Mutation trials on an antibody Fv against a bacterial GIY-YIG domain-containing protein

The starting design is an antibody Fv modelled against a bacterial GIY-YIG domain-containing protein. Every structure and binding effect described here is a computational prediction, not a measurement.

Target sequence: MSIKLPYYVYFLQSIKHGSFYIGVTNNIERRIKEHNRGQSKSTVTKRPWELKKIEKFSSIEEAYQRERWLKRQKSRIIIEKIIEDKNNIGE

Starting design: VH: EVQLLQSGAELVRPGALVKLSCKASGFSFFNYHIHWVKQRPEQGLEWFGWIDPLSGSTIYDPKFQGKASITADTSSNTAYLQLSSLTSEDTAVYYCAGNNISYNYVGYWGQGTSVTVSS VL: DVLMTQTPLSLPVSLGDQASISCRSSQSLVILFNFTLLEWYLQKPGQSPKLLIYKVSNRFSGVPDRFSGSGSGTDFTLKISRVEAEDLGVYYCFQNTMLLSTFGGGTKLEIK

A model of the two together, with the target as the first chain:
Amino acid sequence: MSIKLPYYVYFLQSIKHGSFYIGVTNNIERRIKEHNRGQSKSTVTKRPWELKKIEKFSSIEEAYQRERWLKRQKSRIIIEKIIEDKNNIGE
Amino acid sequence: EVQLLQSGAELVRPGALVKLSCKASGFSFFNYHIHWVKQRPEQGLEWFGWIDPLSGSTIYDPKFQGKASITADTSSNTAYLQLSSLTSEDTAVYYCAGNNISYNYVGYWGQGTSVTVSS
Amino acid sequence: DVLMTQTPLSLPVSLGDQASISCRSSQSLVILFNFTLLEWYLQKPGQSPKLLIYKVSNRFSGVPDRFSGSGSGTDFTLKISRVEAEDLGVYYCFQNTMLLSTFGGGTKLEIK
């Protein structure tokens, strides 16, 4: 029996440019390699990319809903707060 | 300030149904997934499901499929666990726990609710 | 389900000893380097579990630096450099990497 994998919203930051990219996948390693190999038009010019954060979801629909919400915010500040790895009680 | 406050102990008969609550304060459910964990007397922790309160979507461990029903009410910041067809195997402490979506850890635990199924 | 096997089941120690607890998963938990969702918890008698370590090696807020986590793939370790009385209880590893999360069976840390 196969083990069912979650879907992820993932956050990349361009090492060279500092810009962010948000995407959805169920295979983080494969997708990051595709971006850094130039296999995605939206990310090819700002390579290389570094993975900064993931958010885990039970379905692709929920992950896409989160992705759309994040993109609608159009806010670098929101993205920066999400990728900040704070270890705070009472966030 | 972040707290998960669970409902009080339950003493019930076999075959009954019980609904446990888990109220969050100090944070919004929209940024959290809520896990439910079972611990039988003198036994280990057993994860059995989670809910995304925003969508209402749930995932259950197959061992608990049909036994457990997890729901959430975002207007009251409360998650619920309903257990049906209770047997002595369901005697346990049930915990709810908060998993911040962005930090990817289960950092906030309720105090647990004791359920005793007695014939 | 991914099976999480902890060893030992019981670990008697003297105060001040180093303790080492092992957790092995039935399949790889690698998402990408440093992004394995593997957690360690301590449950003291009569209390809720408390998070110690997340993402293999990150200490949760307020956790003393005598606790450290390491490992990758299928093999993970929690170390306590000098055991104190407050460290006694049952330790659980927990994988939150897969769609279905699972706990290890627990390791009871106790005074010999």
């Amino acid at each position: 029996m196969s083990i069912k994998l979650p879907y992820y919203v993932y956050f990349l930051q361009s090492i060279k440019h500092g810009s962010f990219y948000i995407g959805v996948t169920n295979n983080i390693e494969r997708r990051i390699k595709e971006h850094n190999r130039g296999q995605s038009k939206s990310t090819v010019t700002k390579r290389p990319w570094e993975l900064k954060k993931i958010e885990k979801f039970s379905s692709i629909e929920e992950a896409y809903q989160r992705e759309r919400w994040l993109k609608r915010q159009k806010s670098r500040i929101i993205i920066e707060k999400i990728i900040e790895d704070k270890n705070n009680i009472g966030e | 300030e972040v707290q998960l406050l669970q409902s009080g102990a339950e003493l019930v008969r076999p075959g009954a149904l019980v609904k446990l609550s888990c109220k969050a304060s100090g944070f919004s459910f929209f940024n959290y997934h809520i896990h439910w964990v079972k611990q039988r007397p003198e036994q280990g922790l057993e994860w059995f499901g989670w809910i995304d309160p925003l969508s209402g979507s749930t995932i259950y461990d197959p061992k608990f499929q049909g036994k457990a029903s997890i729901t959430a009410d975002t207007s009251s910041n409360t998650a619920y666990l309903q257990l049906s067809s209770l047997t002595s195997e369901d005697t346990a402490v049930y915990y709810c726990a908060g998993n911040n979506i962005s930090y990817n850890y289960v950092g906030y635990w309720g105090q647990g609710t004791s359920v005793t199924v007695s014939s | 389900d991914v099976l999480m096997t902890q060893t030992p089941l019981s670990l008697p120690v003297s105060l001040g000893d180093q303790a080492s607890i092992s957790c092995r998963s039935s399949q790889s938990l690698v998402i990408l380097f440093n992004f394995t969702l593997l957690e360690w918890y301590l449950q003291k008698p009569g209390q809720s579990p408390k998070l110690l370590i997340y993402k293999v090696s990150n200490r949760f807020s307020g956790v003393p630096d005598r606790f450290s986590g390491s490992g990758s793939g299928t093999d993970f370790t929690l170390k306590i450099s000098r055991v104190e009385a407050e460290d006694l209880g049952v330790y659980y590893c927990f994988q939150n990497t897969m769609l279905l999360s699972t706990f290890g069976g627990g390791t009871k840390l106790e005074i010999k």

Numbering is sequential along each chain and follows no antibody scheme. Binder residues are marked VH or VL, and unmarked residue numbers belong to the target.

The Fv sits across the target strand running from Leu51 to Phe57. CDR-H3 hydrogen-bonds along this strand, while CDR-H2 meets its end and helical Glu62. CDR-L1 rests on Tyr8, Ile28 and Leu51, and CDR-L3 contacts Lys56 and the N-terminal loop. Each trial modifies the parent, meaning the best design so far.

1. The first trial puts leucine in place of VH Ser57, which hydrogen-bonds to Glu62. Predicted recognition of the target is far poorer than in the parent. The model finds no reliable placement for the Fv. Leucine cannot donate a side-chain hydrogen bond, and probably suits this polar site badly.

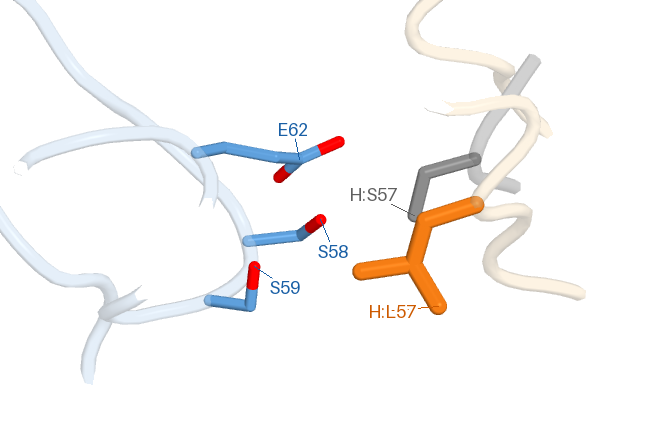
Leucine in place of VH Ser57 near Ser58, Ser59 and Glu62, with the old side chain gray, the new one orange and target residues blue. Only one of the repeated predictions is pictured each time, with dashes for its possible hydrogen bonds; the text counts only contacts that most of the models share.

2. This trial combines phenylalanine in place of VH Ser57, threonine in place of VH Asn100 and arginine in place of VL Leu99. The serine bonds to Glu62, the asparagine has no stable contact, and the leucine lies against Lys4, Pro6 and Ser58, with a backbone bond to Lys4. The computation places the variant far below the parent. Its binding mode is uncertain. Another hydrophobic residue at VH 57 is a plausible cause, but the mutations cannot be separated.

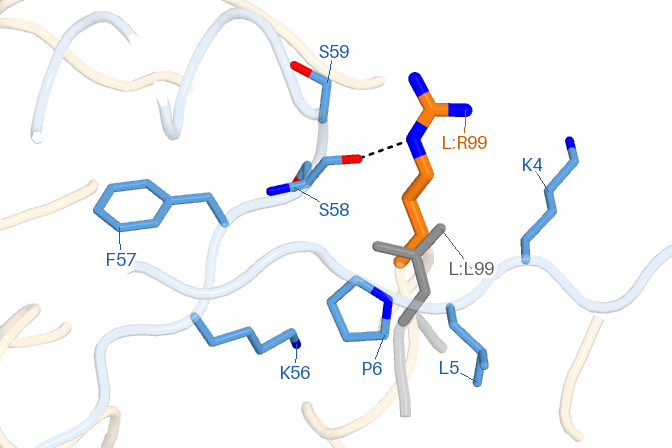
Arginine in place of VL Leu99, shown with Lys4, Pro6 and Ser58.

3. Threonine goes in place of VL Ile31, which rests on Tyr8 and Ile28. Relative to the parent, the predicted interaction is weaker. Threonine holds no lasting contact, and VL Leu32 loses Leu51, although VL Phe33 picks up Ile32 and Leu51. The smaller, more polar side chain probably covers this hydrophobic patch poorly.

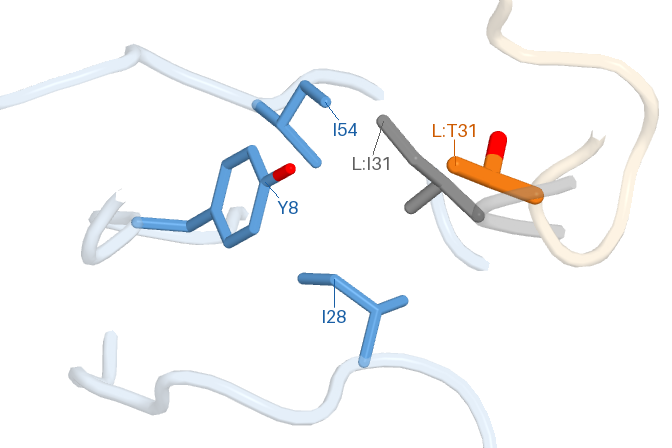
Threonine in place of VL Ile31, shown with Tyr8, Ile28 and Ile54.

4. Lysine goes in place of VH Ser55, aspartate in place of VH Ser102 and phenylalanine in place of VH Tyr103. The first serine hydrogen-bonds to Glu62 and the second to Glu55 and Lys53, while the tyrosine only grazes Lys53 and the C-terminal region. According to the model, binding decreases sharply. No dependable complex emerges. Aspartate could be repelled by Glu55, but no single mutation can be blamed.

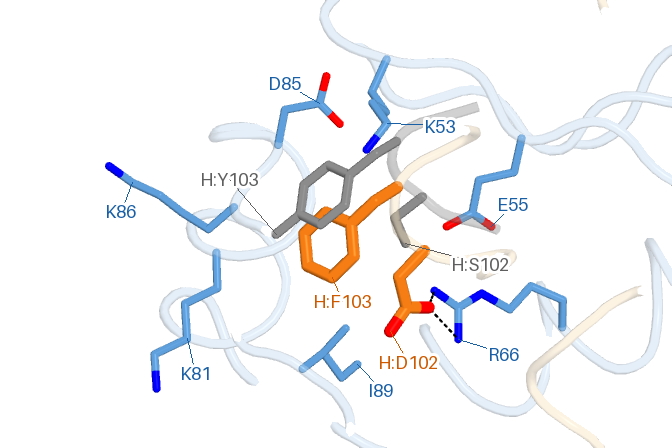
Aspartate in place of VH Ser102 and phenylalanine in place of VH Tyr103, shown with Lys53, Glu55 and Lys81.

5. Threonine goes in place of VH Ser102, which bonds to Glu55 and, through its backbone, to Lys53. Predicted recognition is about equal to the parent's, and the serine stays. Threonine keeps the Glu55 bond and touches Ile82 but loses the Lys53 bond. Elsewhere, VH gains contacts while VL loses some. The retained hydroxyl likely explains the tolerance.

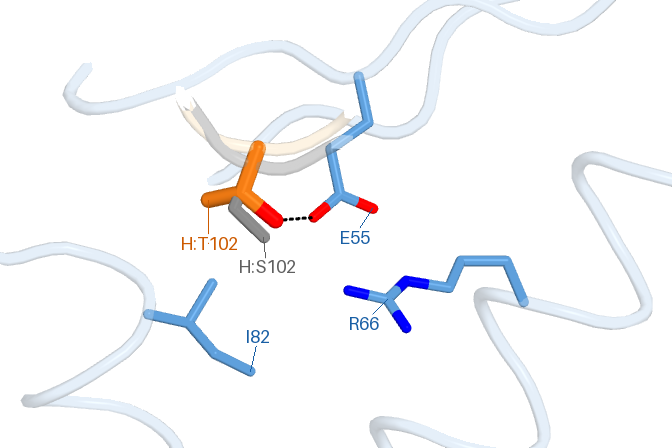
Threonine in place of VH Ser102, shown with Glu55, Arg66 and Ile82.

6. Glycine goes in place of VH Asn104, aspartate in place of VH Tyr108 and phenylalanine in place of VL Tyr54. The asparagine bonds to the Ile54 backbone, VH Tyr108 contacts Ile89 and Gly90, and VL Tyr54 brushes Asp85. The computation places the variant roughly level with the parent, which is kept. None of the new residues holds a contact. Gains at Trp69, Arg66 and Ile82, made by other VH residues, may offset the losses.

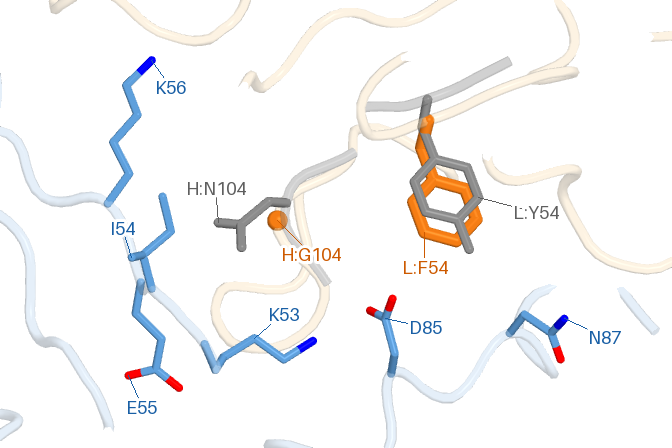
Glycine in place of VH Asn104 and phenylalanine in place of VL Tyr54, shown with Ile54 and Asp85.

7. Asparagine goes in place of VH Ser57, the hydrogen-bond partner of Glu62. The predicted interaction is stronger than the parent's, and the mutation is carried forward. Asparagine bonds to Ser58 while lying against Glu62, and VL Phe60 gains contact with Asn87. Taken with the leucine and phenylalanine variants, this suggests the site favors a compact polar side chain, whose bond need not go to Glu62.

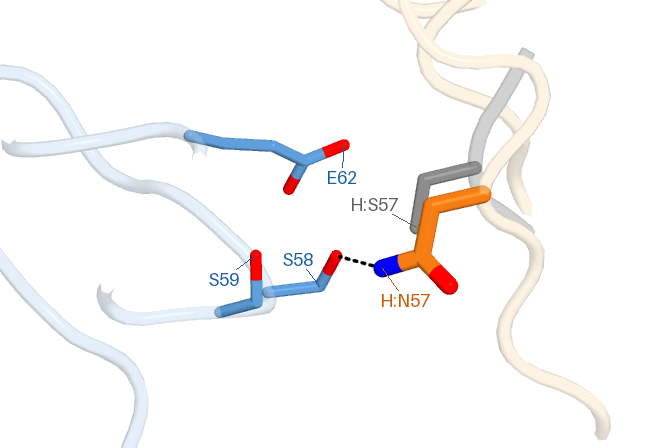
Asparagine in place of VH Ser57, shown with Ser58, Ser59 and Glu62.

8. Arginine goes in place of both VH Gly26 and VH Tyr103, with phenylalanine in place of VH Tyr108. The glycine has no regular contact, VH Tyr103 rests on Asn88, and VH Tyr108 touches Ile89 and bonds to the Asn88 and Ile89 backbones. According to the model, binding increases, and all three mutations enter the parent. VH Arg103 forms a salt bridge with Glu91 and bonds to the backbones of Lys81, Ile82 and Glu84, despite lying near the positive Lys53. VH Phe108 keeps only the packing on Ile89, and VH Arg26 makes no steady contact. The new polar network is the likeliest source of the gain, though this trial does not isolate it.

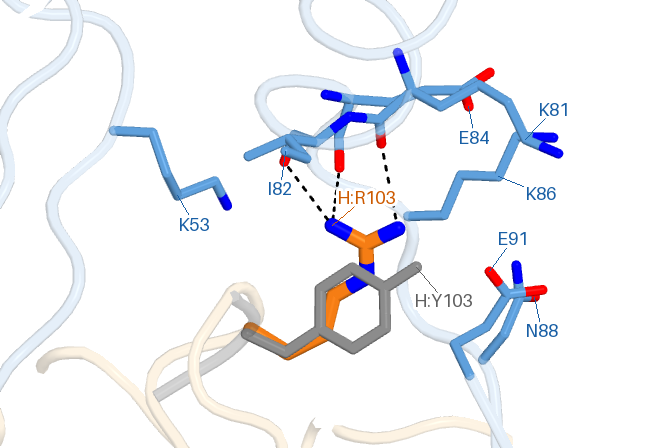
Arginine in place of VH Tyr103, shown with Lys53, Lys81, Ile82, Glu84 and Glu91.

9. Valine goes in place of both VH Ile59 and VL Leu32, with threonine in place of VL Phe60. The isoleucine touches Ser58, the leucine covers Ile28, Glu29 and Leu51, and the phenylalanine skims Asn87. Predicted recognition is about the same as in the parent, so none is adopted. Both valines reach less far, with VL Val32 losing Leu51, and VH Arg103 sheds some backbone bonds. New contacts of VL Thr60 with Ile89 and VL Ile31 with Ile54 may compensate.

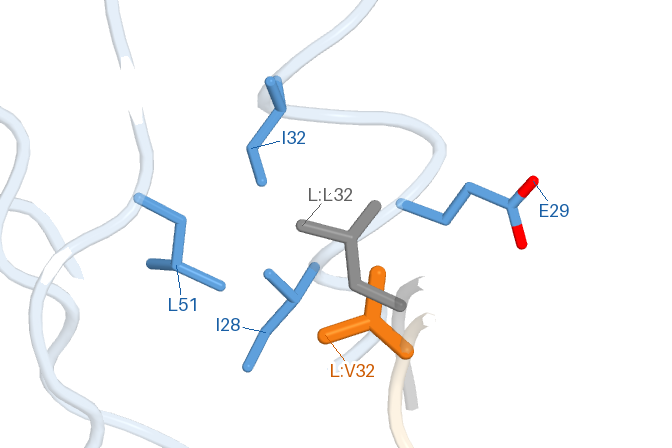
Valine in place of VL Leu32, shown with Ile28, Glu29, Ile32 and Leu51.

10. Histidine goes in place of VL Phe35, which only brushes Leu51 in this parent. The computation places the variant below the parent. Histidine nevertheless settles against Leu51, and VH Asn104 gains packing on Ile54, so the contacts do not explain the drop. A more polar ring may be less suited to this hydrophobic surface.

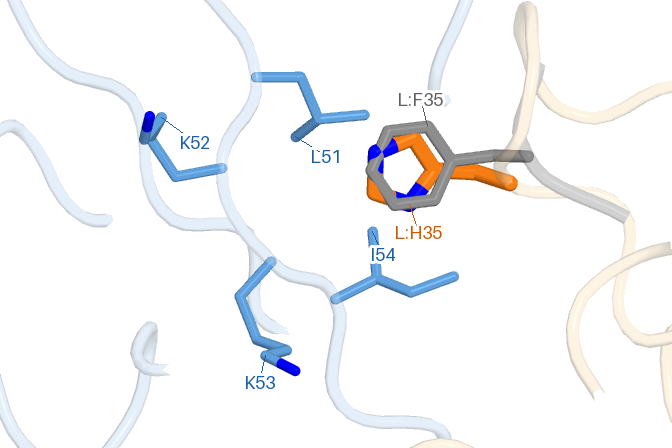
Histidine in place of VL Phe35, shown with Leu51, Lys52, Lys53 and Ile54.

11. Phenylalanine goes in place of VL Leu32, which covers Ile28, Glu29 and Leu51. The predicted interaction is stronger, and this variant becomes the parent. The ring keeps those contacts and adds Ile32, while VL Ile31 gains Ile54 and VL Phe35 gains Lys53. A larger hydrophobic side chain probably fills the space between helix and strand better, although valine was tolerated in combination.

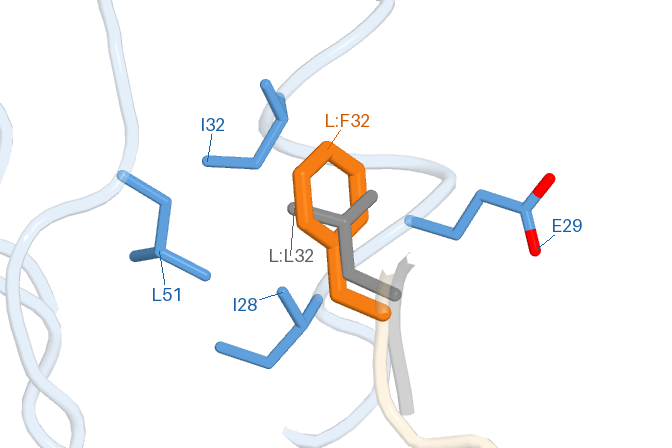
Phenylalanine in place of VL Leu32, shown with Ile28, Glu29, Ile32 and Leu51.

12. Arginine goes in place of VH Asn100, which lightly touches Glu91. According to the model, binding decreases. The arginine forms a salt bridge with Glu91, but among other shifts VH Ser102 loses its bond to Glu55 and VH Asn31 its bond to Arg66. Since VH Arg103 already pairs with Glu91 in the parent, another bridge may not repay that disruption.

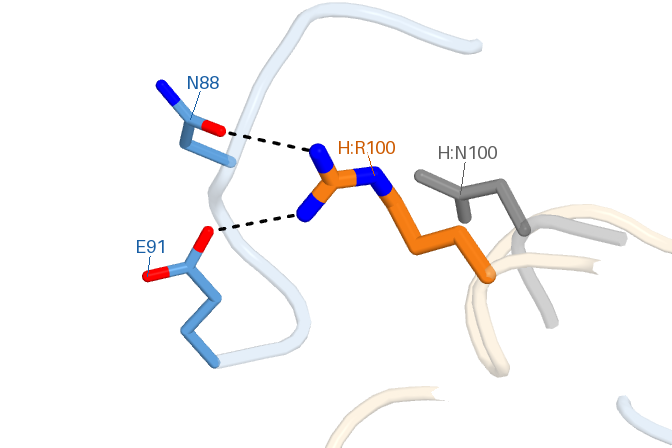
Arginine in place of VH Asn100, shown with Asn88 and Glu91.

13. Glutamate goes in place of VH Arg103, which pairs with Glu91 and bonds to the Glu84 and Lys86 backbones. Predicted recognition is far poorer than in the parent. Glutamate makes only glancing contact with Lys53 and Asn87. It cannot donate bonds to backbone carbonyls and is probably repelled by the acidic tail, which supports a role for the arginine in trial 8.

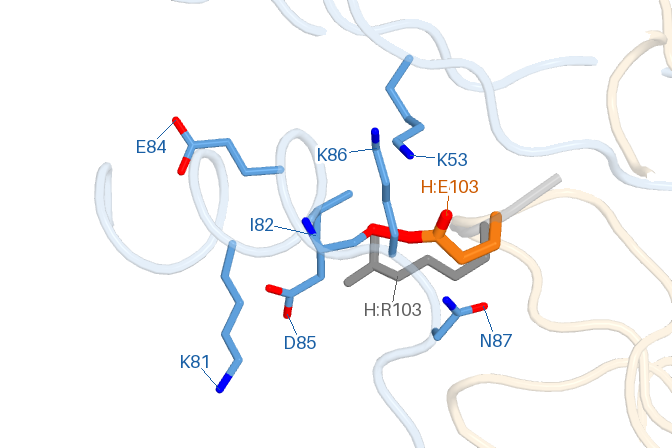
Glutamate in place of VH Arg103, shown with Lys53, Glu84, Lys86 and Asn87.

14. Glutamate goes in place of VH Asn99, which has no persistent target contact. The computation places the variant below the parent. Glutamate makes none either, yet VL Ile31 loses Ile28, and VL Tyr54 and VL Phe60 lose Asn87. The effect appears indirect, perhaps through the shape of CDR-H3.

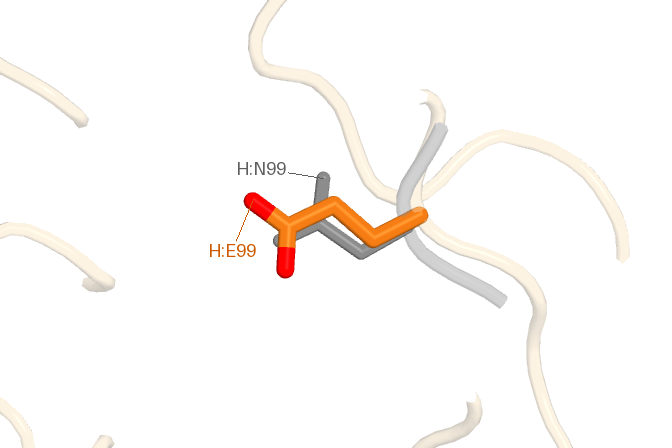
Glutamate in place of VH Asn99, with no target residue near enough to draw.

15. Phenylalanine goes in place of VL Ser101, which grazes Lys56. The predicted interaction is weaker than the parent's. The ring reaches Pro6 and some other packing appears, but VL Met98 loses its backbone bond to Lys56, VH Asn31 loses Arg66 and VH Asn57 loses Glu62. The added bulk may shift the Fv on its site.

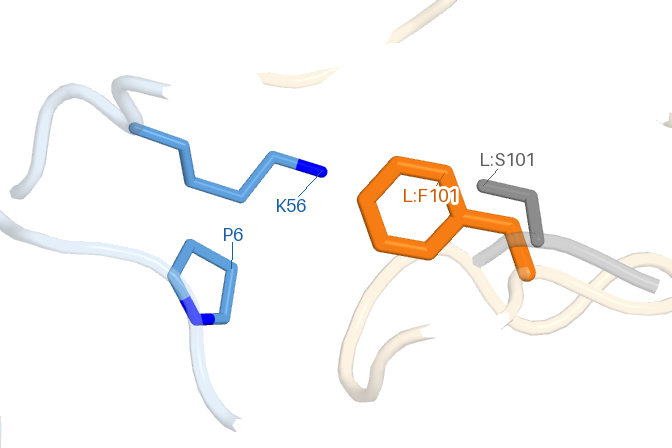
Phenylalanine in place of VL Ser101, shown with Pro6 and Lys56.

The best design overall comes from trial 11 and carries VH Arg26, VH Asn57, VH Arg103, VH Phe108 and VL Phe32. It is predicted to bind far better than the start, with a confidently modelled interface.

Final design: VH: EVQLLQSGAELVRPGALVKLSCKASRFSFFNYHIHWVKQRPEQGLEWFGWIDPLSGNTIYDPKFQGKASITADTSSNTAYLQLSSLTSEDTAVYYCAGNNISRNYVGFWGQGTSVTVSS VL: DVLMTQTPLSLPVSLGDQASISCRSSQSLVIFFNFTLLEWYLQKPGQSPKLLIYKVSNRFSGVPDRFSGSGSGTDFTLKISRVEAEDLGVYYCFQNTMLLSTFGGGTKLEIK

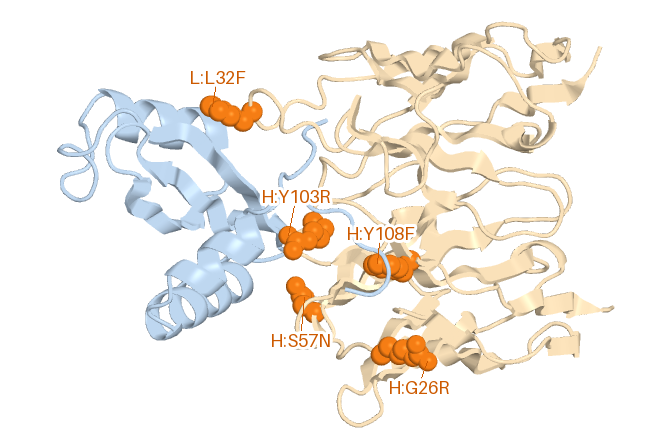
The whole final complex, with the target pale blue, the binder pale orange and side chains that differ from the start as orange spheres.

On this target, the predictions favor a hydrogen-bonded grip on the Leu51 to Phe57 strand, including a small hydroxyl side chain at VH 102 for Glu55. The patch of Tyr8, Ile28, Ile32 and Leu51 prefers hydrophobic cover, best supplied here by isoleucine at VL 31 and phenylalanine at VL 32 and VL 35. Ser58 and Glu62 favor a compact polar residue at VH 57, especially asparagine. The C-terminal tail favors arginine at VH 103, which engages both its backbone and Glu91.

The predictions argue against hydrophobic residues at VH 57, polar replacements at VL 31 and VL 35, glutamate at VH 99 or VH 103, arginine at VH 100 and bulk at VL 101. A new salt bridge or packing contact is not enough when established hydrogen bonds are lost with it.